The target is a C-GCAxxG-C-C family protein from Absicoccus.

Target sequence: MKEPSEELIEQIAHDFTQEHMMCSQVTFAYAAKKLGYNVDTAKHMASIFGGGMMNGERCGALTGALMGLGLKYGHSGPEDKANEQTLQAKKKALEAAFMDQYHSLLCKDVIGANFGTPEGQKKIQEEQLTKNCPLLTARVCMLLDELL

Starting minibinder, the first template: NKSERKLRLIIRIAQEFAGKFDQVNYRIGEAEEEVAKTGSPEAKKRLASLRAREKQLAKDMDQAFAQAREQFKNQ

The two are predicted to dock like this:
């Protein structure tokens, strides 16, 4: 597995800290930029998917990336449904690579606590449980480089 | 090797500061709730202090990345 560039890691750390972005906003904005879509619109759309939709559910980096796959391979009517098989194959590849590295698609499993509860939120900050999310998010962006 | 050590340092910096930002943002959220509930001058002062700490953490992270780049500048 290729490691992320130093530049990507630094940019993602900046996005999380100075731009106050969630992991879902980072990966969807990354896809939108690569595909020539409006980055601010992507950030708005992805703003609620971080922290596993704030409930410890599907990892936000994944949901942002899945929306990114939709930008290129999605359909809006019967004429572009030919991409549906490609979209499903790309989703499978993304999720399989994530499962291989992190052993769950759920935010609460990956970090070890649930953003959706006061006890989970307290544990997350006390034990710094999102410390690995910059690297995780960078790896998802690299998967988007391969899949888009 | 040198390239791998630089990458590991950059990752370590990003991970260290992600954790520190989680902690200060949690405290900011608590202070924001207290201000909303009470409006007390003490809660407002604590919130302002925490927001200043957050800004300082951002500067510290940028400086740590700059120092890491300088450390490995010579090839």
């Amino acid at each position: 597995m290729k490691e992320p560039s130093e530049e990507l890691i630094e940019q993602i750390a900046h996005d999380f800290t100075q731009e106050h972005m969630m992991c879902s906003q980072v990966t969807f904005a990354y896809a939108a930029k690569k595909l020539g879509y409006n980055v601010d619109t992507a950030k708005h759309m992805a703003s609620i998917f971080g922290g596993g939709m704030m409930n410890g559910e599907r990892c936000g980096a994944l949901t942002g990336a899945l929306m990114g796959l939709g930008l290129k391979y999605g359909h809006s009517g019967p004429e572009d449904k030919a991409n549906e098989q490609t979209l499903q194959a790309k989703k499978k590849a993304l999720e399989a690579a994530f499962m291989d590295q992190y052993h769950s698609l759920l935010c609460k499993d990956v970090i070890g606590a649930n953003f959706g509860t006061p006890e989970g939120q307290k544990k997350i900050q006390e034990e710094q449980l999102t410390k690995n999310c910059p690297l995780l998010t960078a790896r998802v962006c690299m998967l988007l480089d391969e899949l888009l | 090797n040198k390239s791998e050590r630089k990458l590991r340092l950059i990752i370590r910096i990003a991970q260290e500061f992600a954790g520190k930002f989680d902690q200060v943002n949690y405290r900011i959220g608590e202070a924001e709730e207290e201000v909303a509930k009470t409006g007390s001058p003490e809660a407002k002062k604590r919130l302002a202090s925490l927001r200043a700490r957050e800004k300082q953490l951002a500067k510290d992270m940028d400086q740590a990345f700059a120092q890491a780049r300088e450390q490995f500048k010579n090839q």

Nothing here is measured in a lab: all structures and binding effects are computational predictions.

## Glutamine 15 to lysine

The binder's Q15, in its first helix, rests against the target's K131 and N132 and hydrogen-bonds to N132. How does Q15K compare with the template?

Its predicted affinity falls short. Lysine keeps the bond to N132 but fits less closely against it, and the binder's Q23 loses its hydrogen bond to the target's Q128. A positive charge beside K131 may also be unwelcome.

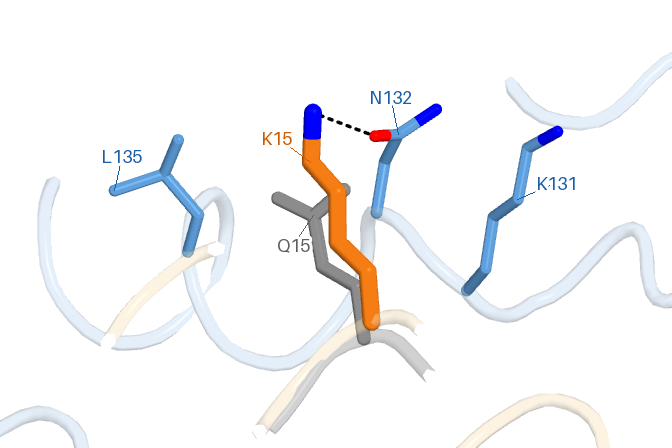
Q15K near the target's K131, N132 and L135, with the old side chain in gray, the new one in orange and target residues in blue. Here and below, any dashes link polar atoms that lie close in one sampled model; the text follows the consensus of the predictions, so the two can differ.

## Tyrosine 26 to asparagine

Further along that helix, Y26 lies across the target's Q121, K122 and Q125. Is Y26N predicted to strengthen or weaken binding?

It is predicted to weaken it sharply. Asparagine reaches only Q125, and the binder's D22 loses its hydrogen bond to the target's T130. The broad ring probably covers the carbon-rich stems of these polar side chains in a way a small amide cannot.

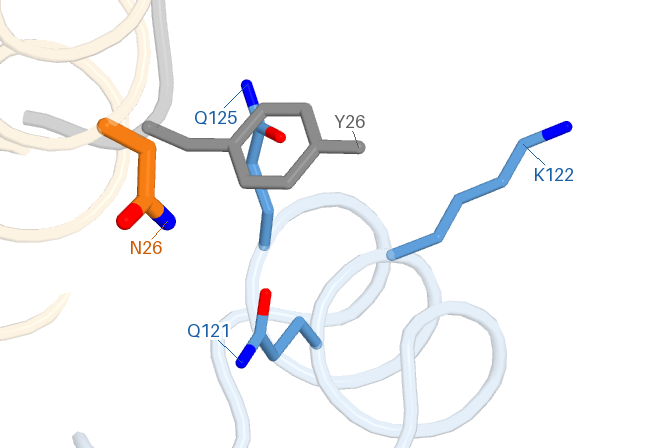
Y26N beside the target's Q121, K122 and Q125.

## Arginine 27 to leucine

Next door, the binder's R27 only grazes the target's Q125. Does R27L cost us anything?

No, predicted binding holds. Leucine makes no lasting contact with the target, which suggests this position is too peripheral to matter much. The template stays as it is.

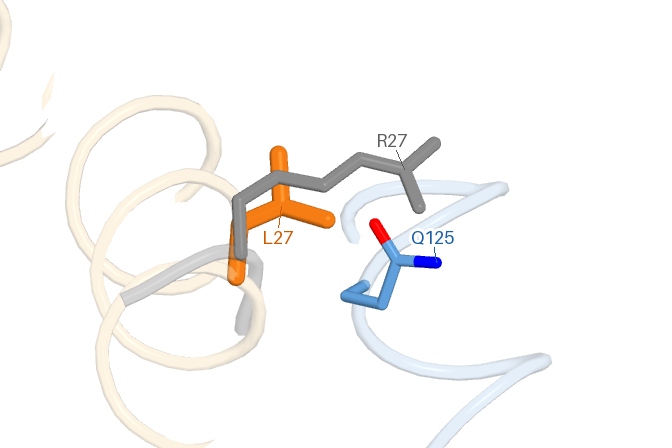
R27L with the target's Q125.

## Lysine 6 to alanine

Near the start of the first helix, the binder's K6 leans on the target's E6 and forms a salt bridge with it. Does K6A make this a weaker binder?

Not weaker in the prediction, just about equivalent. Alanine gives up the bridge and hardly reaches E6. Exposed charge pairs often add little, because water satisfies both partners nearly as well.

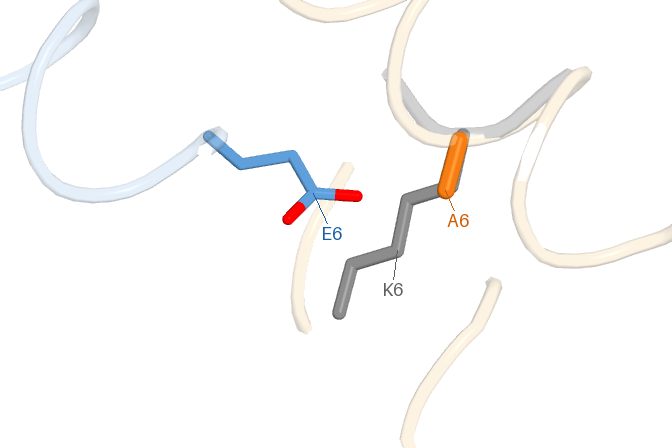
K6A opposite the target's E6.

## Phenylalanine 21 to glutamine

Midway along the first helix, F21 sits against the target's T17. What is the effect of F21Q?

It is neutral, with computed binding essentially unaltered. Glutamine only brushes T17, while the binder's D22 settles against the target's I124 and Q128. Either the ring contributes little or such adjustments make up for it.

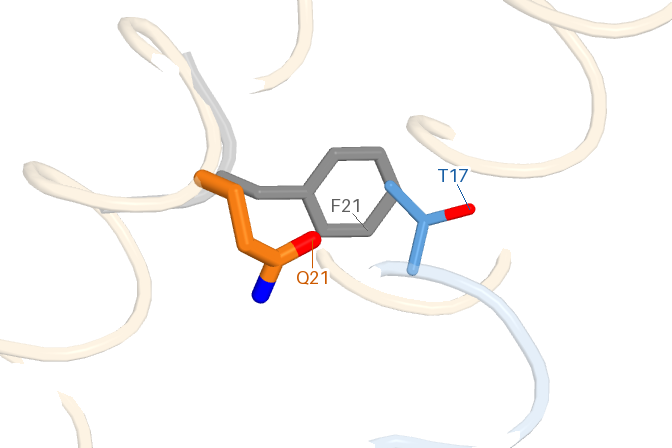
F21Q next to the target's T17.

## Phenylalanine 21 to serine

F21S trades the same ring, the template's contact with the target's T17, for a small hydroxyl side chain. How does this variant compare?

Its predicted affinity matches the template closely. Serine still touches T17, and on the binder's second helix, E54 meets the target's H20 while M61 and D62 engage its H14. Bulk seems unnecessary at position 21.

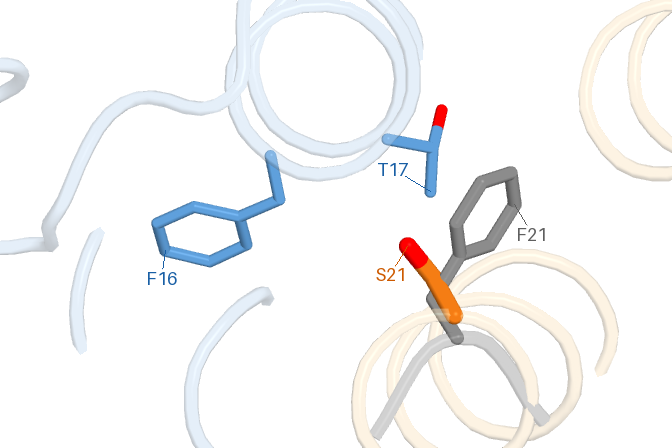
F21S with the target's F16 and T17.

## Phenylalanine 21 to isoleucine

F21I puts a branched hydrophobic side chain where the binder's ring meets the target's T17. Should that strengthen or weaken binding?

Neither, as predicted binding stays about the same. Isoleucine keeps the T17 contact, and the second helix engages the target's H14 and H20 as it does with serine. The position appears indifferent to quite varied chemistry, and the template retains F21.

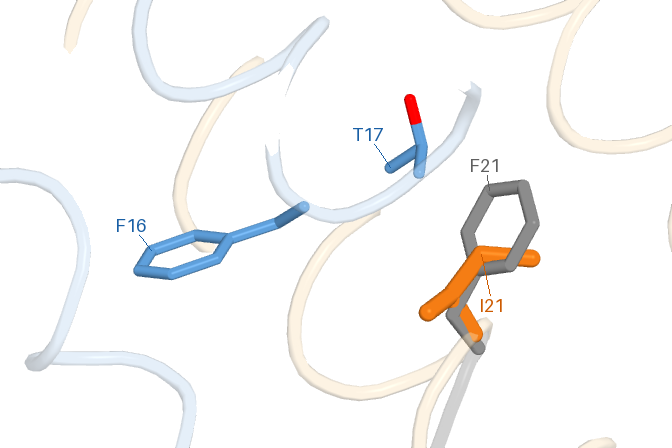
F21I with the target's F16 and T17.

## Glutamine 15 to leucine

Q15L replaces the binder amide that touches the target's K131 and hydrogen-bonds to its N132 with a hydrocarbon of similar size. Is there a cost?

Yes, a large predicted loss, and the variant cannot be placed on the target with confidence. That leaves no contacts to inspect. A plausible reason is that leucine, unlike glutamine or lysine, has no way to hydrogen-bond with N132.

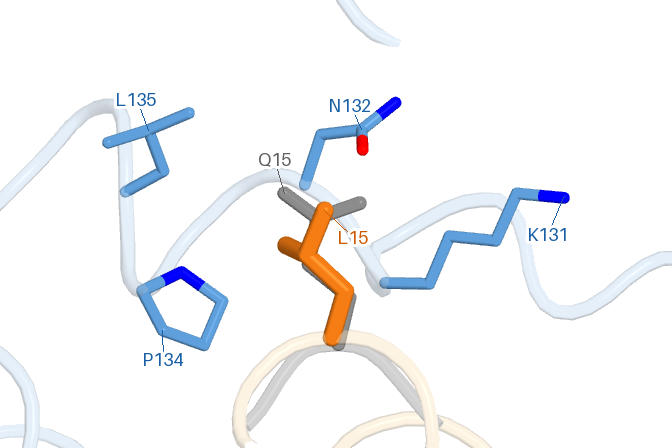
Q15L amid the target's K131, N132, P134 and L135.

## Valine 35 to isoleucine

Late in the first helix, the binder's V35 has no consistent contact with the target. Does V35I weaken binding?

No, the two are predicted to be about equivalent. Isoleucine stays clear of the target too, so its extra carbon has nothing there to act on. Some contacts shift around the binder's D22 and Q23, with no apparent net effect.

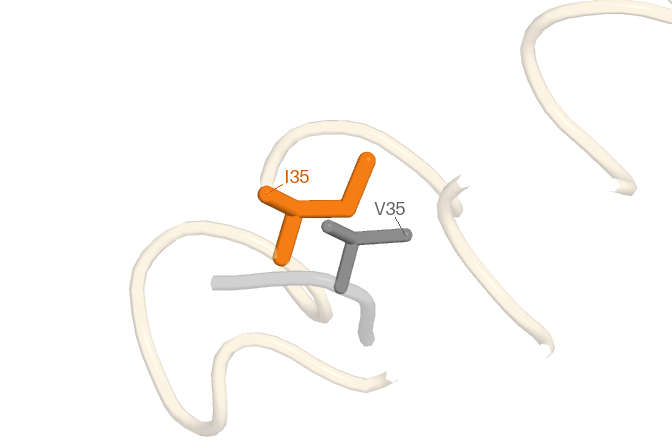
V35I, with no target residue close enough to be drawn.

## Glutamine 23 to tyrosine

The binder's Q23 nestles against the target's Q125 and Q128, hydrogen-bonding to the backbone of Q125 and to Q128. What does Q23Y do?

It is strongly unfavourable for predicted binding. Tyrosine loses those bonds and merely skims both residues. A flexible amide can donate and accept hydrogen bonds at close quarters, whereas the rigid ring probably holds its hydroxyl out of position.

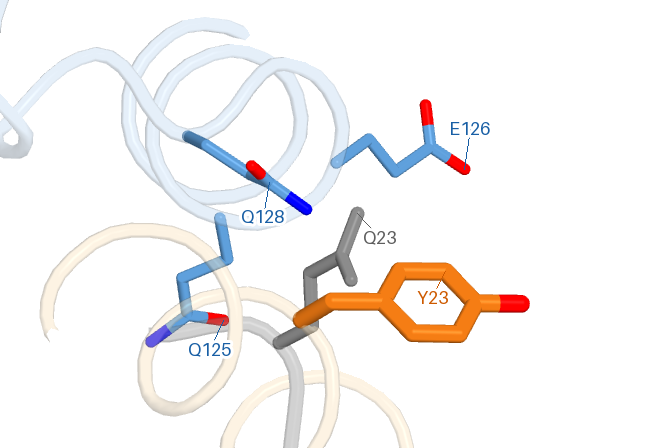
Q23Y near the target's Q125, E126 and Q128.

## Leucine 7 to serine

Early in the first helix, L7 touches the target's E3 and E6. How does L7S measure up to the template?

The predicted affinities are a close match. Serine exchanges that packing for a hydrogen bond to E6. This acidic edge of the target seems to accept a small polar partner as readily as a greasy one.

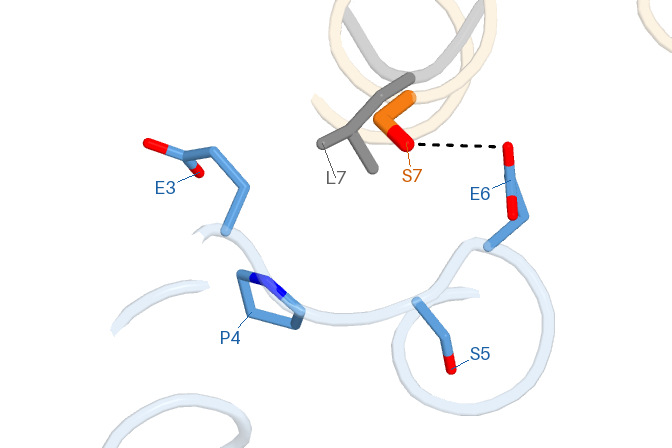
L7S alongside the target's E3, P4, S5 and E6.

## Glycine 19 to lysine

The binder's G19, in the middle of the first helix, makes only glancing contact with the target's Q128. Is G19K expected to strengthen or weaken binding?

It is expected to weaken it greatly, and no reliable bound arrangement emerges. Glycine may be what lets the helix approach so closely, in which case a long side chain would crowd Q128 and bring a positive charge near the target's K131. A residue with little contact can still be hard to replace.

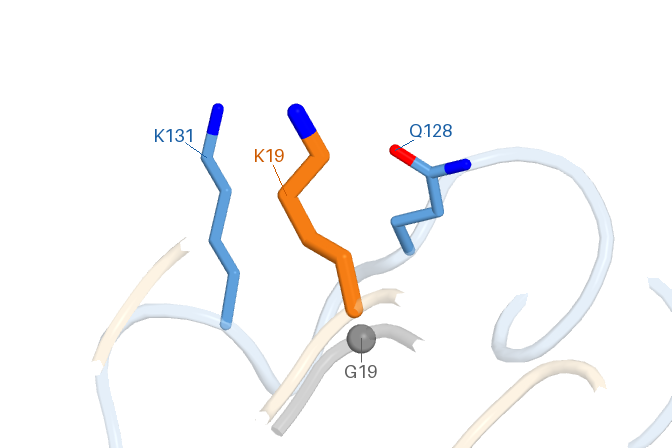
G19K with the target's Q128 and K131.

## Glutamate 54 to serine

On the second helix, E54 is just within reach of the target's H20. Do we lose anything with E54S?

No, modelled binding holds. Serine's contact with H20 is similarly faint, so neither glutamate's length nor its charge looks important in this template.

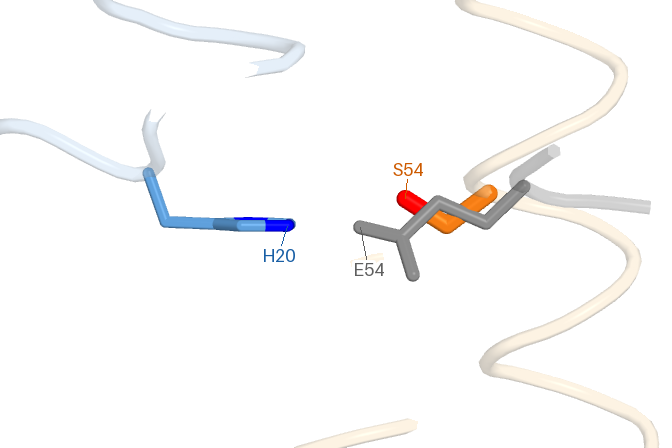
E54S near the target's H20.

## Alanine 18 to serine

The binder's A18, on the first helix, rests against the target's P134. Does adding a hydroxyl with A18S make a weaker binder?

Not weaker, just level in the prediction. Serine keeps the P134 contact and adds a hydrogen bond to the backbone of the target's T130. That bond may only repay the cost of taking the hydroxyl out of water. The template keeps alanine.

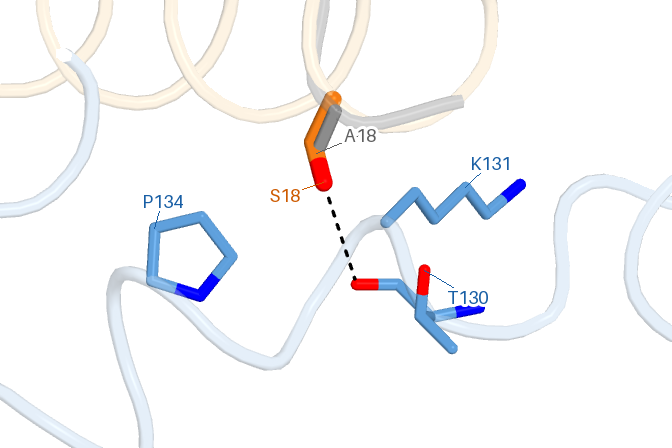
A18S beside the target's T130, K131 and P134.

## Arginine 69 to valine

Toward the end of the second helix, R69 forms a salt bridge with the target's E10. How does R69V affect binding?

Predicted binding suffers badly, and the modelled complex becomes too uncertain to read. Valine is short and uncharged, so it cannot make the bridge. The swap changes both reach and charge, and either could be responsible.

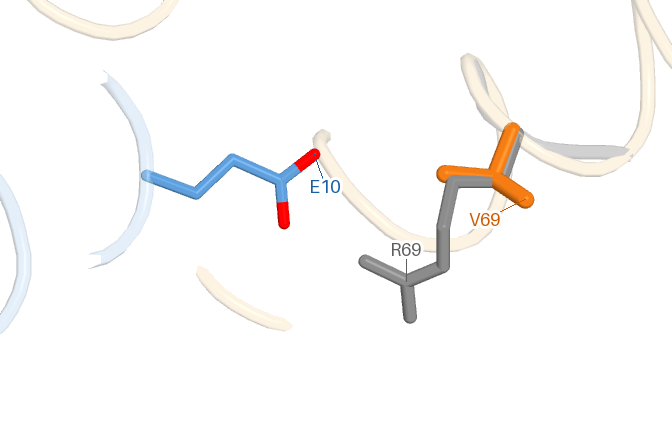
R69V and the target's E10, with the variant laid onto the earlier design's pose.

## Glutamine 15 to histidine

Q15H brings a polar ring to the spot where the binder's glutamine touches the target's K131 and bonds to its N132. How does it compare with the template?

It falls short in predicted affinity. Yet histidine keeps the N132 bond, adds bonds to the backbone of K131 and L135, and also lies against P134 and L135. The contacts do not explain the drop. Across the swaps here, keeping a polar group seems to limit the damage, but none equals glutamine.

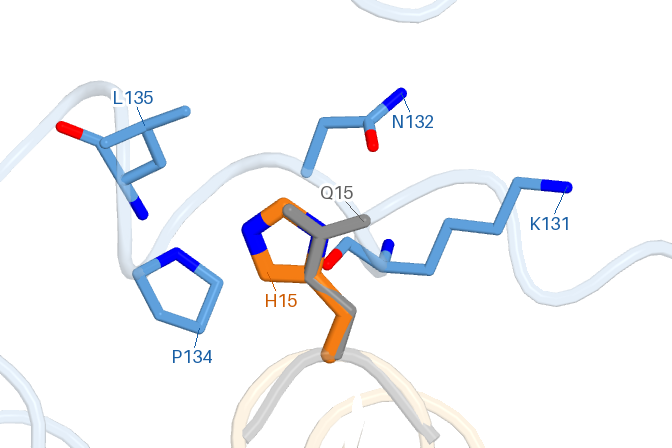
Q15H among the target's K131, N132, P134 and L135.

## Alanine 58 to glycine

In the second helix, A58 presses against the target's Q18. Is A58G predicted to strengthen or weaken binding?

It is predicted to strengthen it, and this variant becomes the template. With the methyl group gone, the binder's backbone hydrogen-bonds to the target's Q18, perhaps because the two can sit closer.

Elsewhere, the binder's A18 gains contact with the target's K131, and D22 with I124 and Q128, while the K6 salt bridge and Q23's bond to the Q125 backbone drop out. Similar shifts accompany neutral swaps, so the new backbone bond is the likelier explanation.

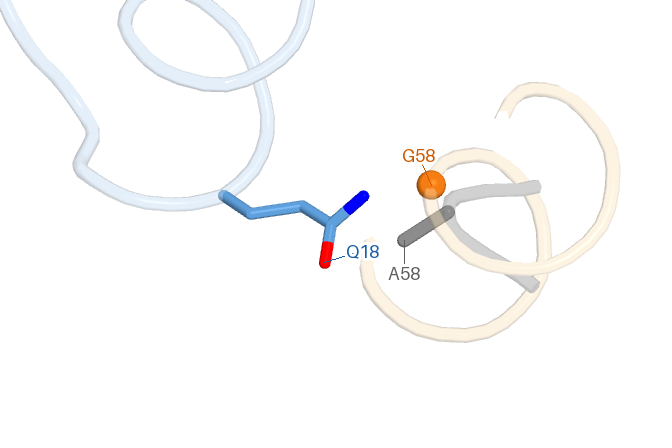
A58G facing the target's Q18.

## Arginine 69 to methionine

In the template that now carries G58, the binder's R69 still forms its salt bridge with the target's E10. Does R69M, with its long, neutral side chain, cost us anything?

Yes, predicted binding drops steeply. Methionine only grazes the target's E6 and E10, and the binder's I10 loses touch with E10 as well. Taken with valine, this suggests that length is not enough and that arginine's charged tip is what counts.

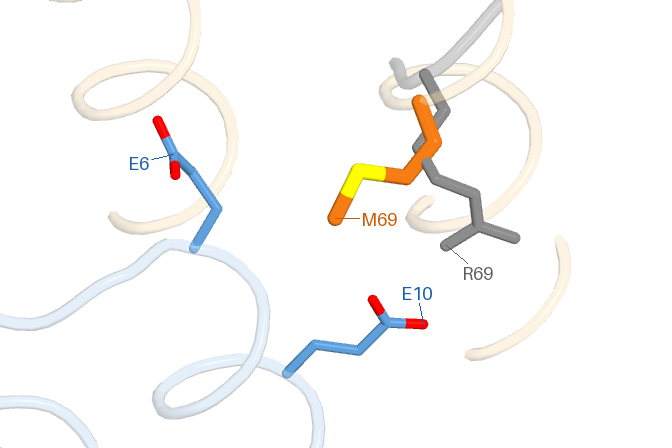
R69M near the target's E6 and E10.

## Alanine 18 to glutamine

With G58 in place, the binder's A18 touches the target's K131 and P134. Does A18Q make this a weaker binder?

It is predicted to be stronger, in fact, and the swap is kept. Glutamine preserves those contacts, reaches the target's F16 and T130, and hydrogen-bonds to T130. The binder's Q23 regains its bond to the Q125 backbone, though A14 loses contact with P134.

Serine also bonded to T130, in the earlier template, without a predicted gain. Glutamine's advantage may therefore lie in filling the space toward F16 while satisfying its polar tip.

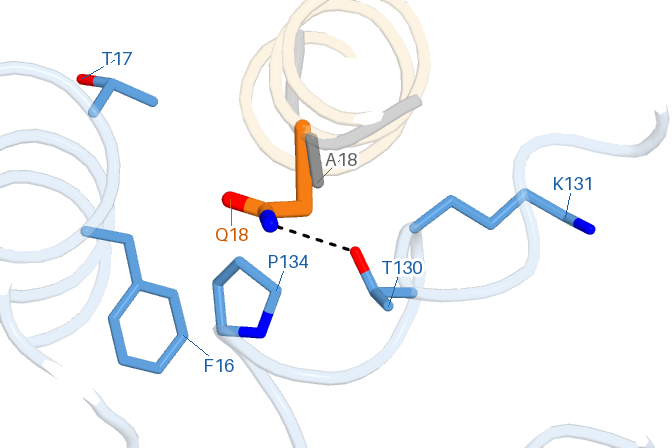
A18Q surrounded by the target's F16, T17, T130, K131 and P134.

## The resulting design

The best design carries A58G and A18Q. It is predicted to bind far better than the starting minibinder, and its interface is modelled with confidence.

Its sequence: NKSERKLRLIIRIAQEFQGKFDQVNYRIGEAEEEVAKTGSPEAKKRLASLRAREKQLGKDMDQAFAQAREQFKNQ

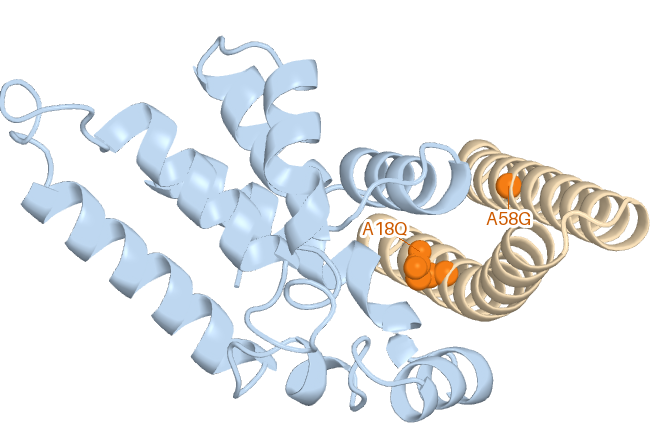
The whole final complex, with the target in pale blue, the binder in pale orange and the side chains that differ from the start as orange spheres.

## What this target wants

On the binder's first helix, the predictions favor well-placed amides: Q15 for the target's N132, Q18 for the space by its F16, T130 and P134, and Q23 for its Q125 and Q128. They also favor the broad ring of Y26 over the target's Q121, K122 and Q125, and glycine at 19, where room appears scarce.

On the second helix, they favor glycine at 58, letting the backbone meet the target's Q18, and a positively charged arginine at 69 to pair with its E10. The binder's I10, I11, M61 and F65 provide hydrophobic contact, and D22 and D62 provide hydrogen bonds, but none of these is tested by a swap.

Binder positions 6, 7, 21, 27, 35 and 54 tolerate the individual swaps tried. The changes to avoid, by these predictions, are lysine, histidine and especially leucine at 15, a long cationic side chain at 19, a bulky ring at 23, a small amide at 26 and an uncharged residue at 69.